The starting design, a 67-residue minibinder, lay with its first two helices against a bacterial polymerase beta nucleotidyltransferase domain-containing protein. All structures and binding effects described here were predicted, and none was measured.

Target sequence: MSASSREILAELKALLAHRFGEEVQQVMLFGSQSQGTATEDFDYDILVVLQHEYDWRKEKQIINACYHLDLKYDILTDVKVISLNELHSPKGQQPYIVNALQKGMSV

Starting binder sequence: MSVDARKMQQRLDRIAEDIARNGNLSKRTINRYILEAKHIINYAEEIGEERIAREAESLLRQLRRMQ

Backbone model:
């Protein structure tokens, strides 16, 4: 992962922590920069782990906060949201979740 | 126009231009543009940019026909 990608991920975590507080437990970058990015743009697969259950409004708020940074840095993030309870349920066994937990980078 | 509105418009314009110039967009590219259009709709609605949201909705319908 590039130094600029690490800086962007840190800013994203700081923004989410500022807006949502302790509700945001973890922010992880996963996936491959080489798959589905234009030549100079990167796809960023982002997993946001929330402390509590959430509804579609909360999920939309989180995605929109991430999109603000997408515009700032001219990138595209694909944001997935999961709660701690969901992480410990069958939903946590989905391949993209397992991949994020095993191979992702946390800030 | 806000900075974010201008950047969203630039993204919509680039997508539309790519569609117009390129009759053989890959499925991967089309799916990326669909994700981008969906993000623009949601964010533009949040910040009150109704025209941009409607333009993105129209583009999304066009992209879905290309899948």

The binder's first helix rested on the target's Tyr67, His68 and Leu71 and reached the loop carrying Asp74. Its second helix ran from the target's acidic Asp41 and Asp43, across Leu76 and Tyr67, to Asn64 and Lys60. This design served as the initial reference.

The first variant combined D4S and L35K. Binder Asp4 had hydrogen-bonded to target His68 and leaned on Leu71, while binder Leu35 lay against target Leu76 and Asp78. The pair was predicted to diminish binding sharply. The serine only grazed Leu71, and the lysine traded its packing for salt bridges to target Asp43 and Asp78. Exposed charge pairs may have been poor compensation for lost nonpolar contact.

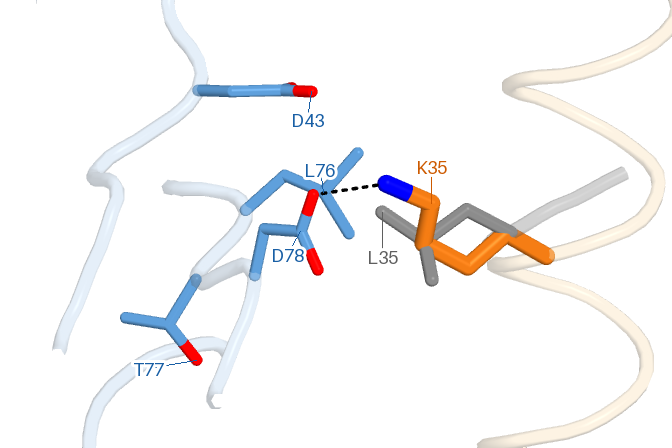
L35K with target Asp43, Leu76, Thr77 and Asp78; in the close-ups, old side chains are gray, new ones orange and target residues blue. Only one of the repeated predictions is pictured each time, with dashes for its possible hydrogen bonds; the text goes by what most predictions agree on, which may be fewer bonds.

Next came R32Y with E36Y. Binder Arg32 had formed salt bridges to target Asp41 and Asp43, and both it and Glu36 touched target Leu76. Predicted binding fell steeply, and no reliable pose emerged. Removing a positive charge from an acidic patch and crowding it with rings were both plausible causes.

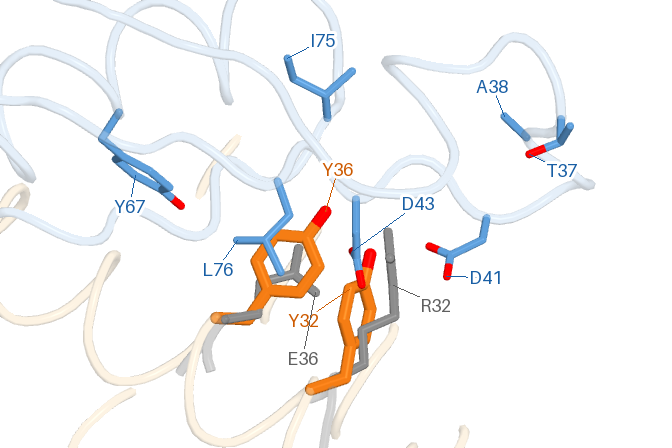
R32Y and E36Y near target Asp41, Asp43, Tyr67 and Leu76.

D4S was then paired with E46L, which replaced a second-helix glutamate that hydrogen-bonded to target Asn64. This was predicted to diminish binding. The leucine kept only packing against Asn64, and the serine again lost His68. The drop was smaller than in the first variant, suggesting that L35K had carried a cost of its own.

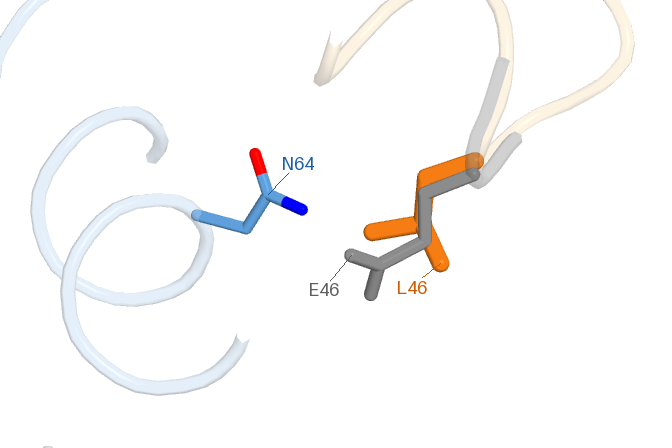
E46L beside target Asn64.

E45Q and E46M altered the same end of the helix, where binder Glu45 paired with target Lys60 and Glu46 bonded to Asn64. Predicted binding was essentially unchanged. The glutamine hardly reached Lys60 and the methionine simply rested on Asn64, so neither polar interaction appeared essential.

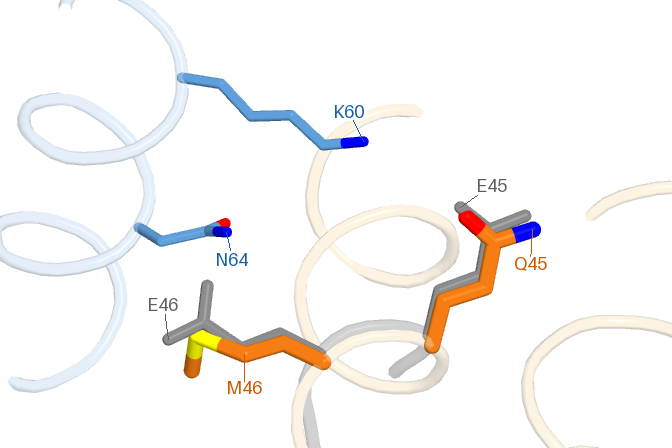
E45Q and E46M with target Lys60 and Asn64.

Q10A and G23P changed a first-helix residue and a loop residue, neither in steady contact with the target. The variant was predicted to bind about as well as the reference. Both new residues stayed clear of the interface, and binder Asp4 lost its bond to target His68 at no evident cost.

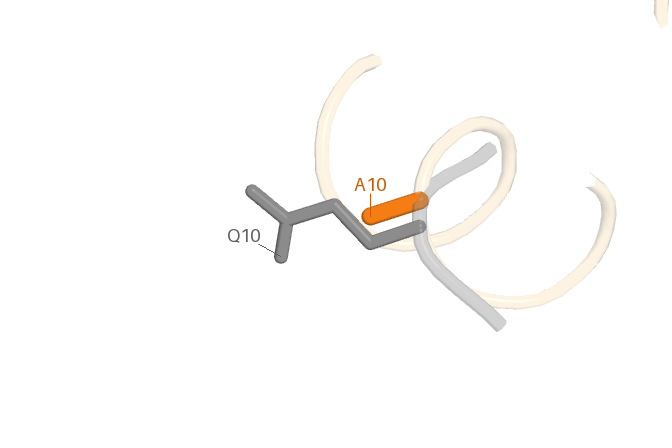
Q10A, with no target residue near enough to be drawn.

K7I was tried with E36W. Binder Lys7 had lain along target Leu71 and hydrogen-bonded to its backbone, while Glu36 touched Leu76. The prediction was for greatly diminished binding, with no dependable placement of the binder. An isoleucine side chain cannot donate that hydrogen bond, and tryptophan may have been too bulky at position 36.

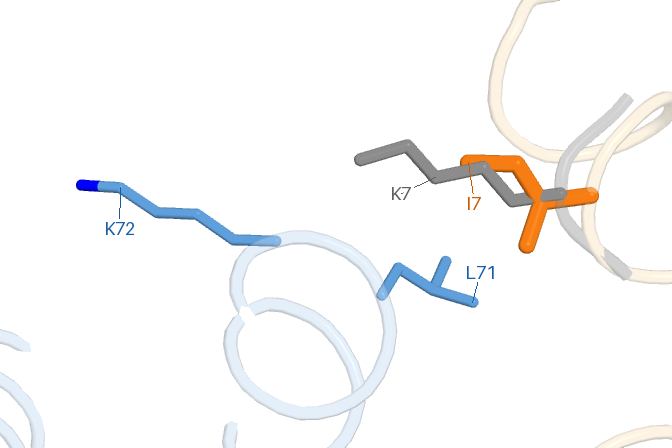
K7I beside target Leu71 and Lys72.

D4E lengthened the acid that touched target His68 and Leu71, and R14V replaced a first-helix arginine with no steady partner. Together they were predicted to boost binding, and this variant became the reference. Glu4 kept the Leu71 contact but not the His68 bond, and Val14 made no lasting contact. Elsewhere, the backbone of binder Tyr43 gained a bond to target Asn64, while binder Arg11 lost its salt bridge to Asp74. These contacts did not readily explain the gain.

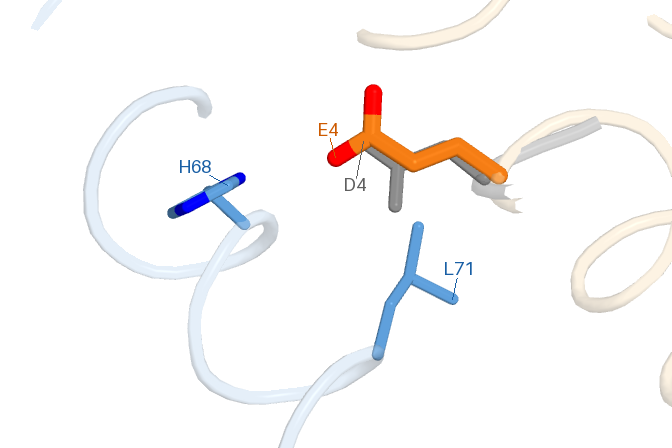
D4E with target His68 and Leu71.

On that background, E36K reversed the charge next to target Leu76, and N42Q extended a residue that touched target Lys60 and bonded through its backbone to Asn64. A large loss of binding was predicted. Lys36 still touched Leu76, and Gln42 made a side-chain bond to Asn64. However, binder Ile40 left target Tyr67, and binder Tyr43 and Glu46 lost their bonds to Asn64, as though the second helix had shifted.

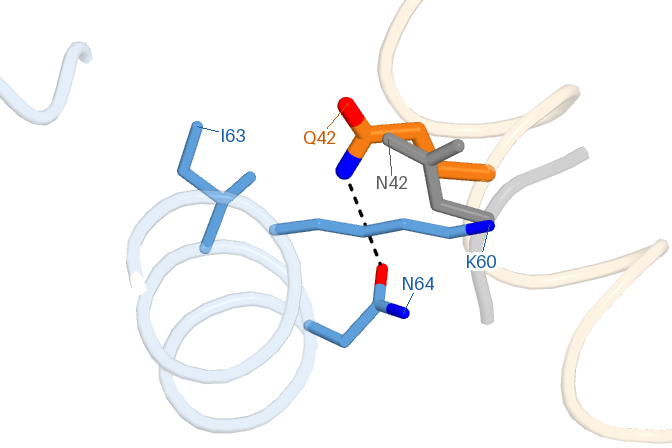
N42Q with target Lys60, Ile63 and Asn64.

E36K appeared again with R28K, at a second-helix arginine that in this reference paired with target Asp41 and Asp43. This too was predicted to diminish binding severely. Lys28 held neither aspartate, and although Lys36 stayed on Leu76, binder Ile40 again came away from target Tyr67. The repeated pattern cast suspicion on lysine at 36, perhaps repelled by the binder's nearby arginines.

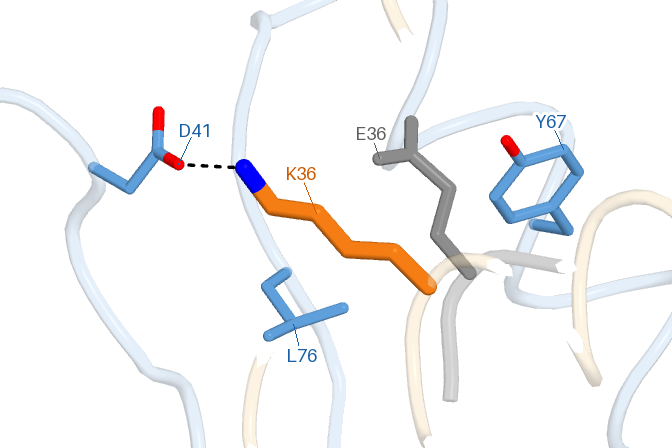
E36K with target Asp41, Tyr67 and Leu76.

L35Y enlarged the residue on target Leu76 and Asp78, while Y43V shrank one that spanned target Asn64, Tyr67, His68 and Leu71. Modelled binding dropped heavily. Tyr35 reached target Phe42 and bonded to the backbone of Thr77 and Val79, but Val43 covered only Asn64 and Tyr67, and binder Met8 lost Tyr67. The new contacts probably could not replace a ring's broad coverage of the target helix.

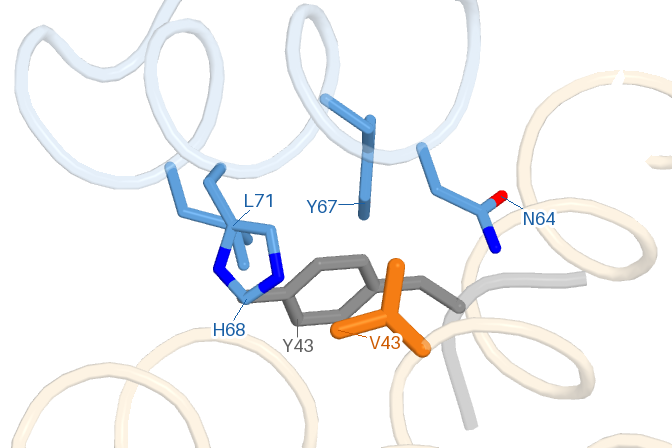
Y43V against target Asn64, Tyr67, His68 and Leu71.

R11E and Y43D placed acids at that same binder tyrosine and at Arg11, which had touched target Leu71 and hydrogen-bonded to Tyr67 and the backbone of Asp70 and Ile75. The combination was predicted to diminish binding drastically, and the pose became uncertain. Glutamate would present negative charge to backbone carbonyls and target Asp74, while aspartate would put charge on a largely nonpolar surface.

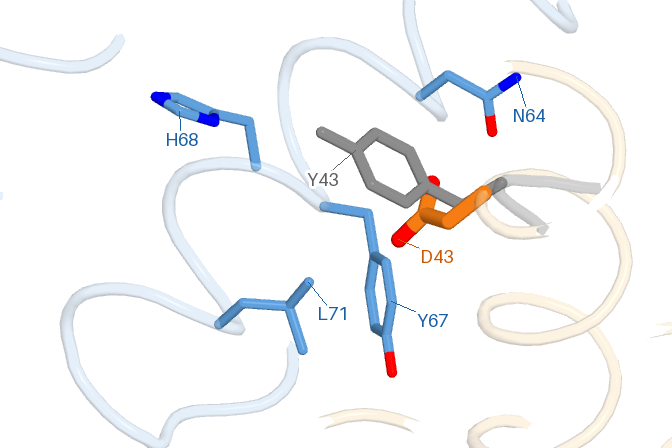
Y43D, laid onto the earlier design's pose, with target Asn64, Tyr67, His68 and Leu71.

L25P changed a loop residue with no steady target contact, and E36D shortened the acid against target Leu76. These changes were predicted to boost binding and were carried forward. Asp36 kept Leu76 and now both touched and hydrogen-bonded to target Tyr67. Binder Arg11 regained Asp74, though Met8 lost Tyr67. The shorter acid likely met the tyrosine hydroxyl better, but Pro25, still without a partner, may also have helped by stiffening the loop.

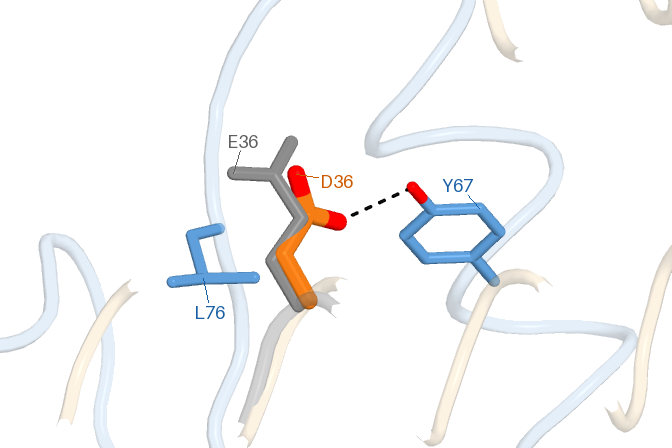
E36D with target Tyr67 and Leu76.

D36Y then replaced that aspartate on target Tyr67 and Leu76, accompanied by N42R at the asparagine beside target Lys60 and Asn64. Predicted binding was much diminished, without a trustworthy pose. Every variant with a ring at 36 had now behaved this way, suggesting limited room, although an arginine near Lys60 could also have been repelled.

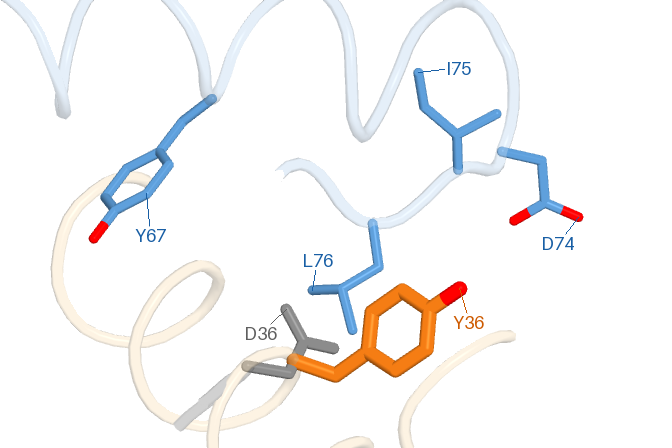
D36Y among target Tyr67, Asp74, Ile75 and Leu76.

K7Q and L35D replaced the lysine bonded to the backbone of target Leu71 and the leucine on target Leu76 and Asp78. Here the prediction was a major loss of binding, and the binder found no settled position. An aspartate facing target Asp43 and Asp78 seemed the likelier cause, though losing the lysine may have contributed.

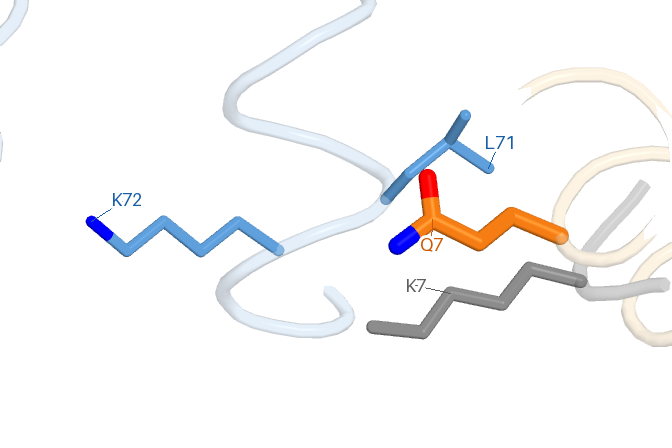
K7Q beside target Leu71 and Lys72.

V14R restored the original arginine where valine had no steady contact, and H39K replaced a second-helix histidine lying on target Tyr67. The pair was predicted to boost binding and gave a new reference. Arg14 now formed a salt bridge with target Asp74. Lys39 ran along target Ile63 and Tyr67, paired with Asp70, and hydrogen-bonded to the side chain and backbone of Thr77. Binder Glu4 also picked up His68, and Met8 recovered Tyr67. Lysine seemed well suited, with a nonpolar stem for packing and a charged tip for the oxygens beyond, though the two changes were not separated.

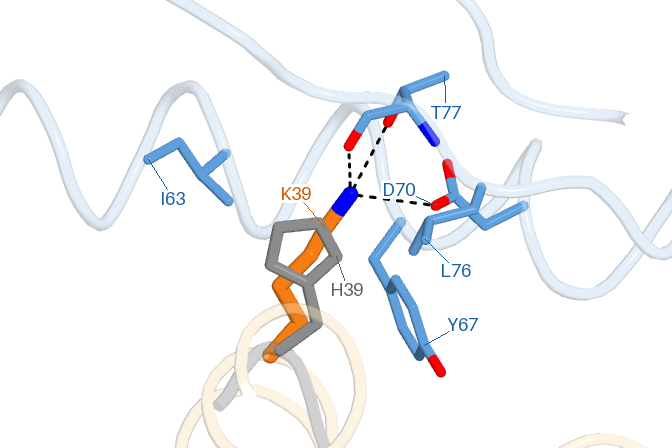
H39K with target Ile63, Tyr67, Asp70, Leu76 and Thr77.

N42Q was revisited with Y43F. Binder Asn42 had touched target Lys60 and Asn64, and Tyr43 covered target Asn64, Tyr67 and Leu71. Predicted binding held about level, so the reference stayed. Gln42 added hydrogen bonds to Asn64 and the Lys60 backbone, and Phe43 kept the ring's contacts and added His68, which binder Glu4 released. The ring apparently mattered more than its hydroxyl, and tolerance of N42Q here pointed further toward E36K in the earlier loss.

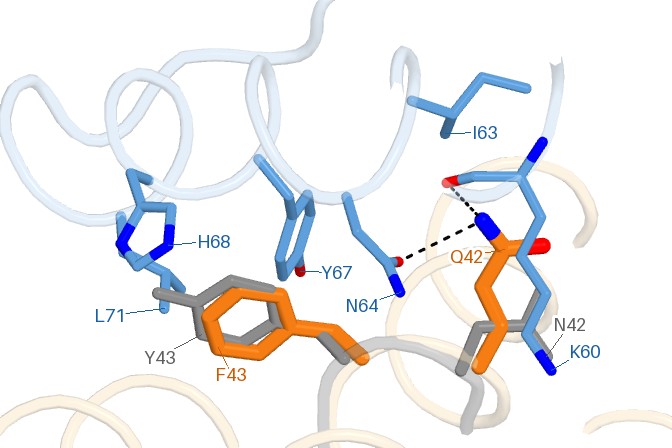
N42Q and Y43F with target Lys60, Asn64, Tyr67, His68 and Leu71.

The best design overall carried D4E, L25P, E36D and H39K, with Arg14 restored. It had a confidently modelled interface and was predicted to bind far better than the start.

Final binder sequence: MSVEARKMQQRLDRIAEDIARNGNPSKRTINRYILDAKKIINYAEEIGEERIAREAESLLRQLRRMQ

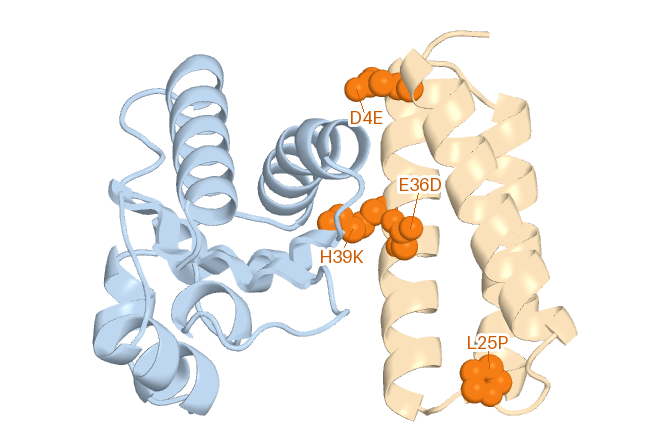
The final complex, with the target pale blue, the binder pale orange and the side chains that differ from the start as orange spheres.

The predictions favored a binder that covered the target's Tyr67, Leu71 and Leu76 and offered positive charge to the surrounding aspartates. For packing, that meant an aromatic ring at binder position 43 and leucine at 35, supported by Met8 and Ile40. The favored polar residues were a short acid at 36 for target Tyr67, lysine at 39 for Asp70 and Thr77, and lysine at 7 and arginine at 11 for backbone oxygens. Arginines at 11 and 14 served target Asp74, and those at 28 and 32 served Asp41 and Asp43. Binder positions 42, 45 and 46 looked more forgiving. The predictions disfavored rings or lysine at 36, charge at 35, small or acidic residues at 43, and serine at 4, although each was seen only alongside another change.